# Designing a minibinder against a streptococcal DUF695 protein

A surface that mixes aromatic rings, charged side chains and exposed backbone poses an awkward chemical problem: a binder must cover the greasy parts while compensating any polar groups it strips of water. The target here, a DUF695 domain-containing protein from Streptococcus, presents such a surface. All structures and binding effects below are computed, and none is measured.

Target sequence (possibly one domain of the protein): MTYEFCLEYGTYPLKNVLADLDEGNEAPDFIKGNTDLVEKLDRLNNHFHQLFLVIESQFFFVGHDKPELLALVKKEHSEIVTILEKDYPNETIKIERFYWE

Starting minibinder, 76 residues: MPSSELHRFRVELELDDGDIVSVEVSNRETEEEIAEKIRRVTGIETFRLINISEEKDEEAFMAMVAIIQRIYRELR

This is the structural model for those sequences.
Amino acid sequence: MTYEFCLEYGTYPLKNVLADLDEGNEAPDFIKGNTDLVEKLDRLNNHFHQLFLVIESQFFFVGHDKPELLALVKKEHSEIVTILEKDYPNETIKIERFYWE
Amino acid sequence: MPSSELHRFRVELELDDGDIVSVEVSNRETEEEIAEKIRRVTGIETFRLINISEEKDEEAFMAMVAIIQRIYRELR
Repeated sequence: MTYEFCLEYGTYPLKNVLADLDEGNEAPDFIKGNTDLVEKLDRLNNHFHQLFLVIESQFFFVGHDKPELLALVKKEHSEIVTILEKDYPNETIKIERFYWE
Repeated sequence: MPSSELHRFRVELELDDGDIVSVEVSNRETEEEIAEKIRRVTGIETFRLINISEEKDEEAFMAMVAIIQRIYRELR
């Protein structure tokens, strides 16, 4: 198991499983030549982080107040899962479910 | 390296019936101890994570946010 695709606050969605916090904040090298996928990951990550409000040591999930954004994030997550399975079948990528419901 | 200072956090959860419950956790508890506290207040019910809060230290706060996210993924 080398990589994980998982939406979590504070990390990049696709990361090396062994990466520490600093190393998990950018796209892995094996996809950097796929600029369309990197752009989709960046967009997904940006939209995902808009589902949270983090102010003065308070962390809120606000996705249920933003149902259209939540639906978009779920859709973008699913699209990237399809791309990873189709275009990188030989990479070891653990795909985690979207768990922010 | 463990932190020498105790930091306390409040985790707010919404249960299926709409009740909001909260759990106090700390940086001196293990992830498994924190997960068990959450299981005790949620039982077998599904729940939604609403809020994590702390009064004092942003680095300790974000470390706890990471822990609670992992627990939420596992228990959800």

The starting design has no reliably predicted binding mode. Each variant is made from, and compared with, the best design so far, called the current lead. Changes are always in the binder, and target residues are marked as such.

Variant 1. N51D puts an acid on strand 3, and E54D shortens one in the following loop. Neither original residue has assignable contacts. The variant ranks lower, so the starting design remains the current lead. The binder still cannot be placed with confidence, which leaves no structural explanation.

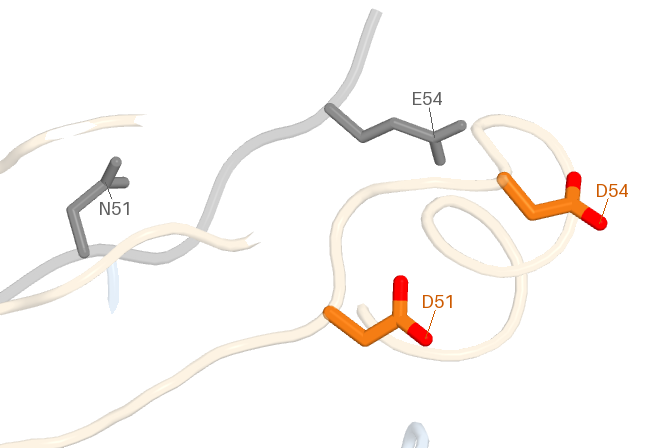
N51D and E54D, with the old binder laid onto the new pose, old side chains gray and new ones orange; target residues, blue in close-ups, are too distant to be drawn here. Here and below, any dashes link polar atoms that lie close in one sampled model; the description keeps to bonds found in a majority of the models.

Variant 2. A66F replaces a methyl group on helix 2, with no known partner, by a large aromatic side chain. The change is computed to be favorable and is carried forward. The binder now has a defined position, with F66 against target G10, T11 and L21. Glycine leaves its backbone accessible to a flat ring, which plausibly supplies an anchor that alanine cannot.

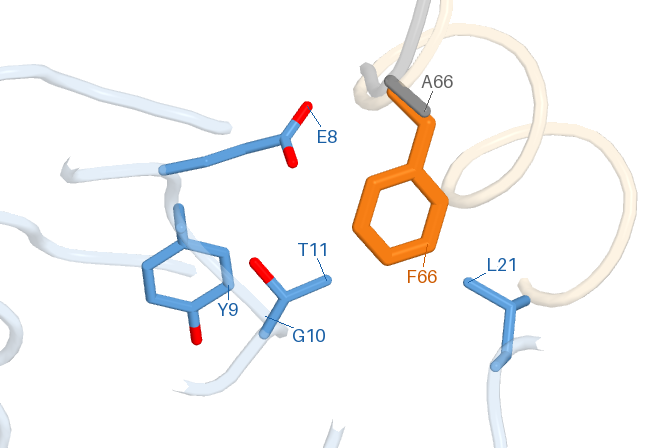
A66F with target E8, Y9, G10, T11 and L21.

Variant 3. I50K alters a strand 3 residue whose backbone hydrogen-bonds to that of target F61. R73P, on helix 2, replaces an arginine that forms a salt bridge with target E4 and lies against target C6, E96 and Y99. The pair underperforms in silico and is dropped. K50 keeps the backbone bond. P73 gains a backbone hydrogen bond to target R97 but retains only Y99 of the former partners. The lost salt bridge and proline's distortion of helices are likely costs, though neither change is isolated.

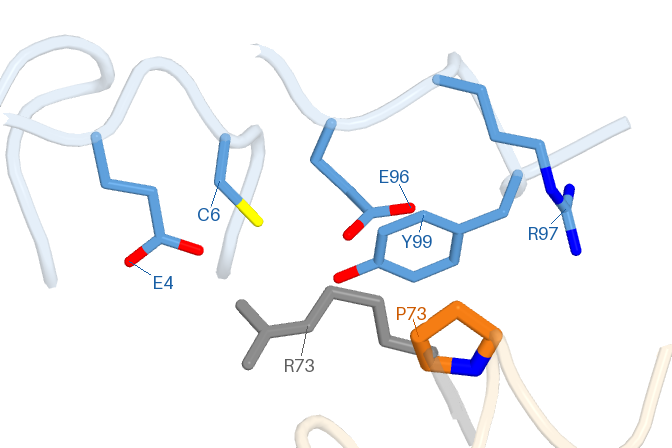
R73P with target E4, C6, E96, R97 and Y99.

Variant 4. N51K comes with E55S. On strand 3, N51 hydrogen-bonds to target Q58 and the backbone of target F59, and touches target F60; loop residue E55 has no stable partner. This variant ranks higher and becomes the current lead. K51 keeps only the F60 contact, while S55 makes a backbone hydrogen bond to target S57 and binder E54 loses one. Binder R73 also gains a salt bridge with target E8. A better-seated loop or less negative charge near an acidic target could explain the gain, which belongs to the pair.

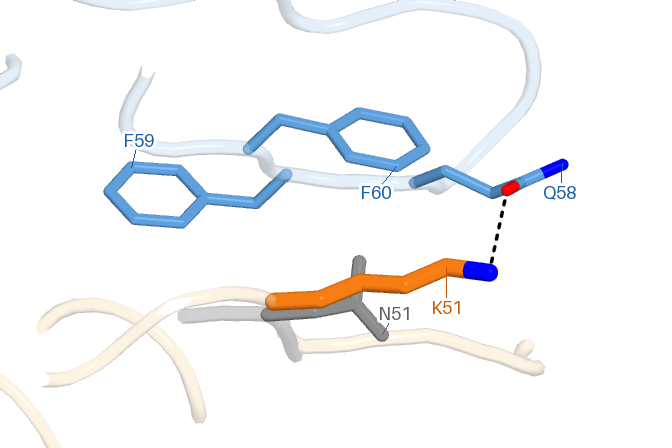
N51K with target Q58, F59 and F60.

Variant 5. F61Y adds a hydroxyl to the binder's helix 2 ring that rests on target S57, Q58 and F59. It ranks worse, and phenylalanine stays. The tyrosine keeps those contacts and adds a hydrogen bond to the backbone of target F59, while binder F66 leaves target L21. The new bond may not repay the cost of taking the hydroxyl out of water.

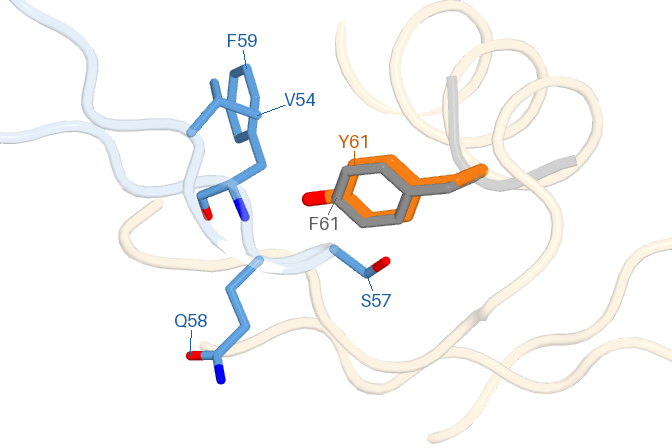
F61Y with target V54, S57, Q58 and F59.

Variant 6. S55A removes the hydroxyl from the loop residue whose backbone bonds to target S57. E58Q neutralizes a helix 2 residue that only grazes the same serine. The ranking is essentially unchanged, and neither is kept. A55 preserves the backbone bond, suggesting that the binder's hydroxyl is dispensable. Q58 adds a hydrogen bond to target S57, with no evident net benefit.

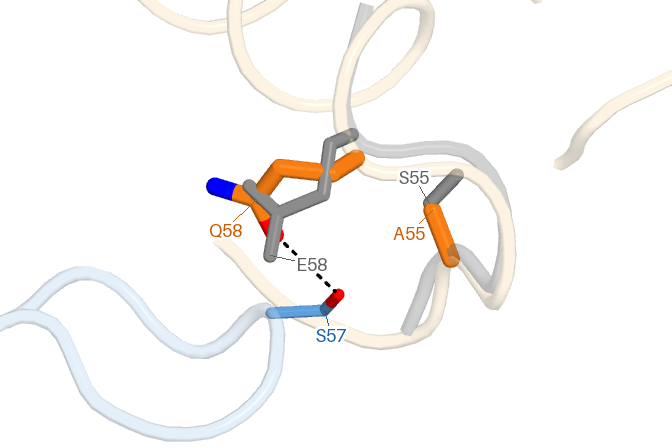
S55A and E58Q with target S57.

Variant 7. S55E restores glutamate at the loop position bonded to target S57. Q69M replaces a helix 2 glutamine that nestles among target E8, Y9 and W100 and hydrogen-bonds to the Y9 backbone. The result ranks far lower and is discarded. M69 touches target F59 and W100 but cannot donate that bond, and E55 has no steady partner. Binder L49, M62 and F66 also lose packing contacts. The amide may help align the wider interface, although the loop change could share the blame.

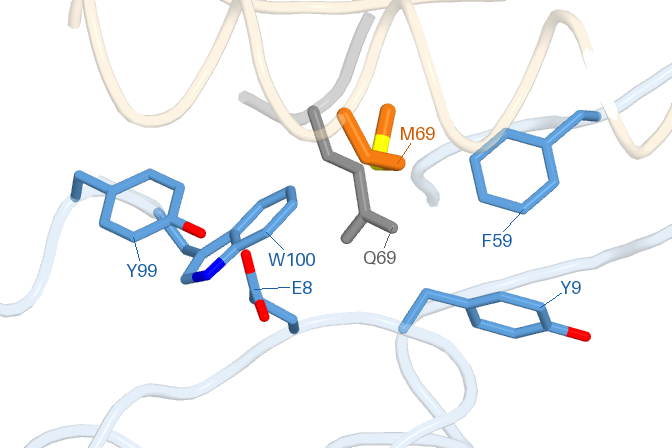
Q69M with target E8, Y9, F59, Y99 and W100.

Variant 8. S55K and Q69F put a base and an aromatic ring at the same two positions, replacing the residues bonded to target S57 and Y9. Computed to be strongly unfavorable, the pair is rejected. No dependable binding mode remains, so new contacts cannot be read. A rigid ring may fit poorly where the slender amide sits, but its effect cannot be separated from the lysine's.

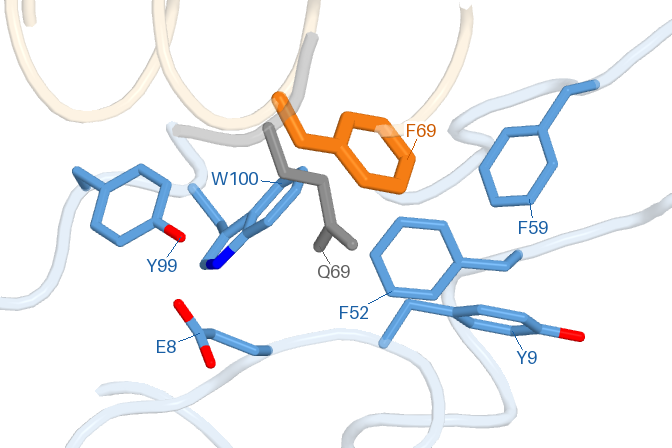
Q69F with target E8, Y9, F52, F59, Y99 and W100.

Variant 9. Y72F removes the hydroxyl from a helix 2 tyrosine lying against target Y99 and W100. It underperforms the current lead in silico, so tyrosine is retained. F72 touches only Y99, and a new salt bridge between binder R73 and target E96 does not rescue the variant. The hydroxyl may help orient the ring or suit a partly exposed position.

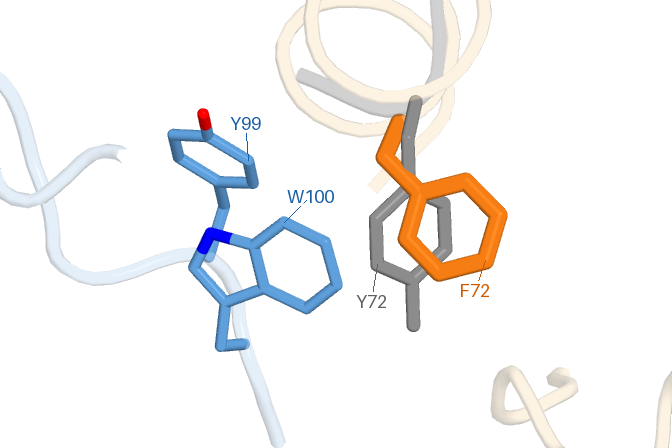
Y72F with target Y99 and W100.

Variant 10. R48Q and R76D replace two arginines. R48, on strand 3, hydrogen-bonds to target H64 and leans on both it and target E101; the terminal R76 makes a backbone hydrogen bond to target R97. The variant ranks lower and is set aside. Q48 keeps its predecessor's contacts and adds a bond to the E101 backbone, whereas D76 merely brushes R97. The lost terminal bond and a more negative binder facing an acidic target are both plausible causes.

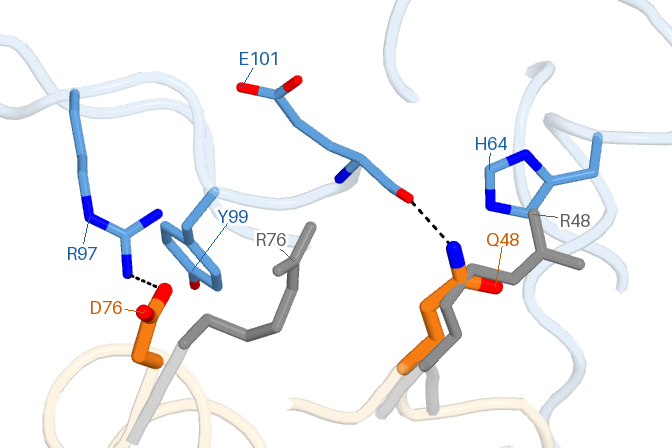
R48Q and R76D with target H64, R97, Y99 and E101.

Variant 11. R76Q alone puts a neutral amide at the terminus, where arginine bonds through its backbone to target R97. This ranks better and joins the current lead. Q76 keeps the bond and also settles against target Y99, perhaps while easing repulsion between the two arginines. Binder F66 loses target L21 here, as it does in variants 5, 6, 9 and 10, so that contact is a poor guide to ranking.

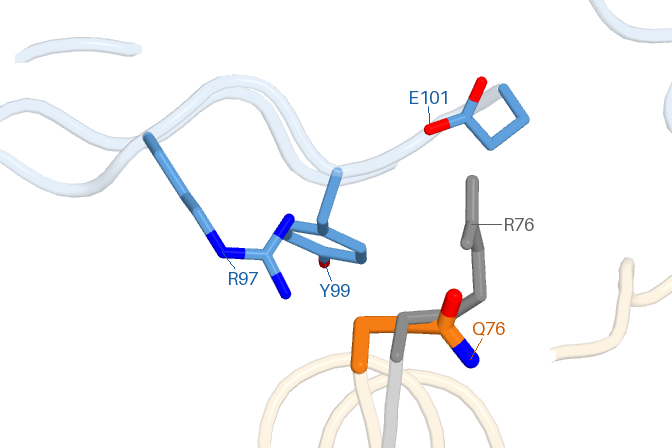
R76Q with target R97, Y99 and E101.

Variant 12. S3R changes an N-terminal loop residue with no lasting target contact, and Y72F again alters the ring beside target Y99 and W100. Together they are computed to be unfavorable, and the current lead stands. R3 finds no partner, and this time F72 touches both target rings. Losing W100 therefore cannot explain both Y72F results. The missing hydroxyl is the common factor, though the contacts do not reveal its role.

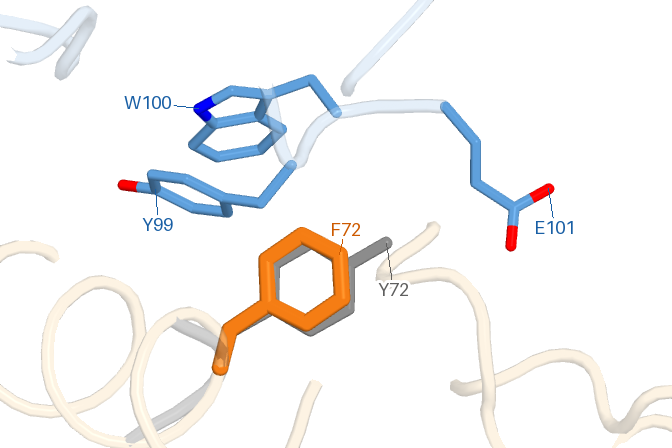
Y72F with target Y99, W100 and E101.

Variant 13. Q69V replaces the glutamine lodged among target E8, Y9 and W100, while Q76E puts a charge on the one beside target R97 and Y99. This variant ranks far worse and is not kept. V69 contacts target F59 and W100 without the bond to the Y9 backbone; E76 holds R97 but loses Y99. Binder S55 also loses its bond to target S57, and binder F66 shifts from target G10 to Y9. As with methionine, a nonpolar residue at 69 seems to unsettle the interface.

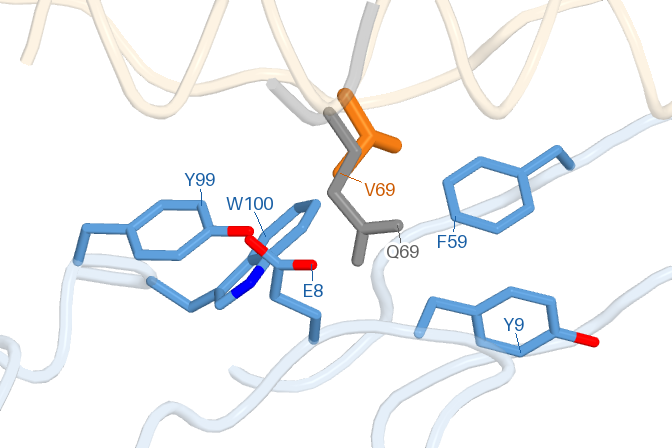
Q69V with target E8, Y9, F59, Y99 and W100.

Variant 14. Q76E now appears alone, replacing the amide residue that contacts target R97 and Y99. It ranks lower, and glutamine stays. E76 loses Y99 and hardly reaches R97, possibly because the target's nearby acids disfavor another negative charge. The drop is smaller than in variant 13, which points to Q69V as the source of the additional damage there.

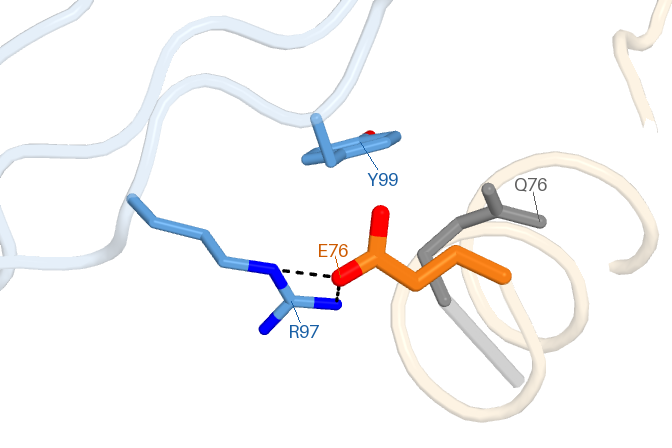
Q76E with target R97 and Y99.

Variant 15. E54G removes a loop side chain at a position that only skims target S57, and I71V trims a helix 2 residue with no steady target partner. The pair outperforms the current lead in silico, and both changes are carried forward. Contacts at both positions stay as they were and do not explain the gain. A more flexible loop, one fewer acid or altered packing within the binder might contribute.

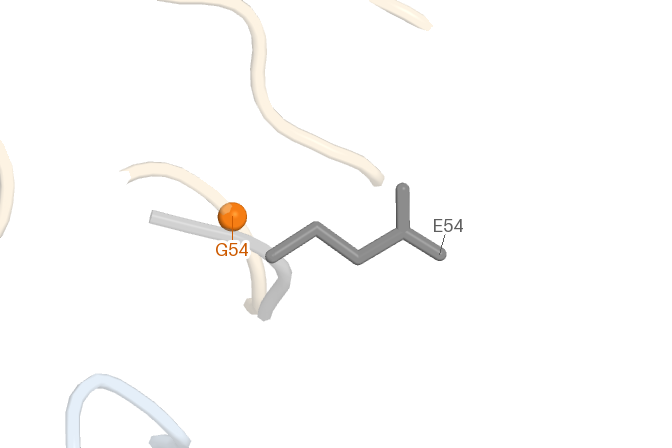
E54G, with no target residue near enough to be drawn.

Variant 16. V41A shrinks a helix 1 residue that makes no persistent contact with the target. The variant ranks about level with the current lead and is not adopted. A41 has no partner either, consistent with a position that matters little to the interface.

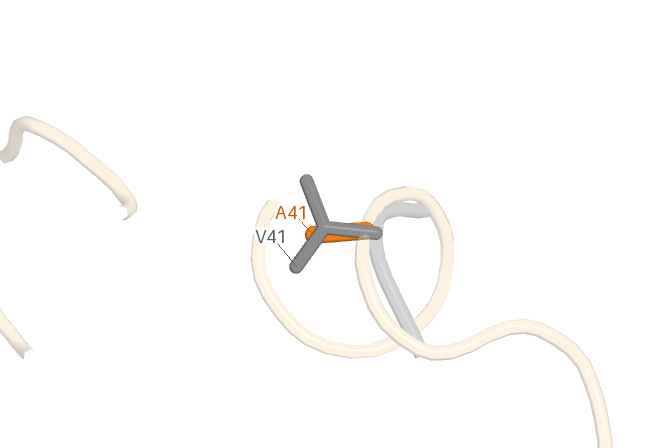
V41A, with no target residue near enough to be drawn.

Variant 17. V41A, away from the target, is combined with I50L at the strand 3 position that pairs with the backbone of target F61. There is no appreciable change in rank, and the current lead is retained. L50 keeps the hydrogen bond, probably because a main-chain interaction can tolerate either of these similar side chains.

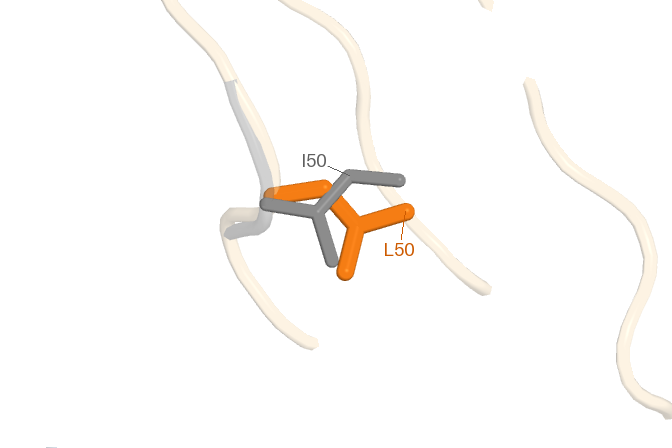
I50L, with no target residue near enough to be drawn.

Variant 18. I50L, at the position paired with target F61, now accompanies E58Q on helix 2, where the glutamate has no stable contact in the current lead. The two designs rank about equally, so neither change is kept. L50 preserves the strand pairing, and Q58 hydrogen-bonds to target S57. As in variant 6, that bond may simply replace an equally good one to water.

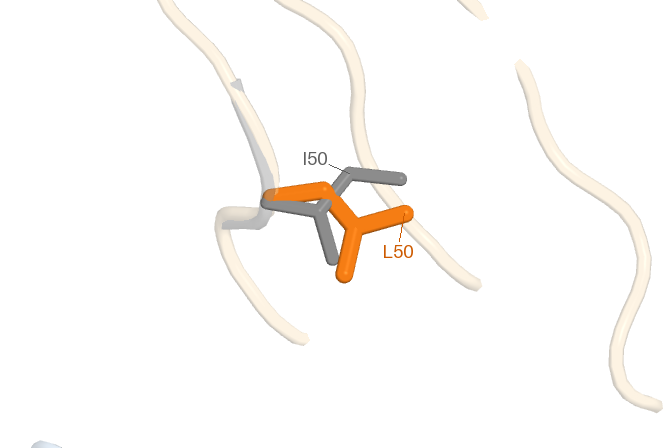
I50L in variant 18, with no target residue near enough to be drawn.

The best design overall is variant 15, which carries N51K, E54G, E55S, A66F, I71V and R76Q. It ranks far higher than the start and has a confidently predicted interface.

Final sequence: MPSSELHRFRVELELDDGDIVSVEVSNRETEEEIAEKIRRVTGIETFRLIKISGSKDEEAFMAMVFIIQRVYRELQ

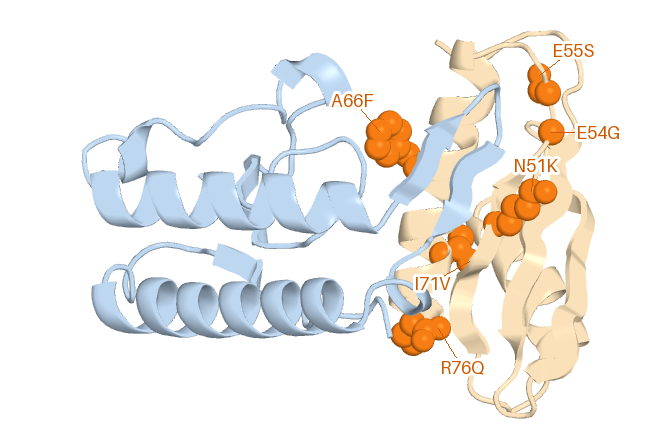
The final complex, with the target pale blue, the binder pale orange and side chains that differ from the start as orange spheres.

The predictions favor a binder that combines strand pairing with a closely packed helix. Binder I50 and I52 pair with the backbones of target F61 and F59, and binder S55 adds a backbone bond to target S57. Leucine appears acceptable at 50, and small, uncharged residues suit 54 and 55, though these changes all come in pairs. Alongside, binder R48 meets target H64 and E101, binder L49 meets target W100, and binder K51 meets target Q58 and F60.

On helix 2, the models prefer phenylalanine at 61 against target S57 to F59, phenylalanine at 66 over target G10, and tyrosine at 72 beside target Y99 and W100. Binder M62 and V65 add nonpolar packing against target Y9 and F59. Glutamine is favored at 69, where it bonds to the backbone of target Y9. Arginine at 73 supplies a salt bridge to target E4, and neutral glutamine is preferred at 76, beside target R97 and Y99.

The predictions argue most strongly against nonpolar replacements for binder Q69, since every variant carrying one falls sharply. They also disfavor an acid at 76, adding a hydroxyl at 61, removing the one at 72, and probably proline at 73. An extra hydrogen bond is not enough to improve predicted binding here, as several variants gain one and rank no higher.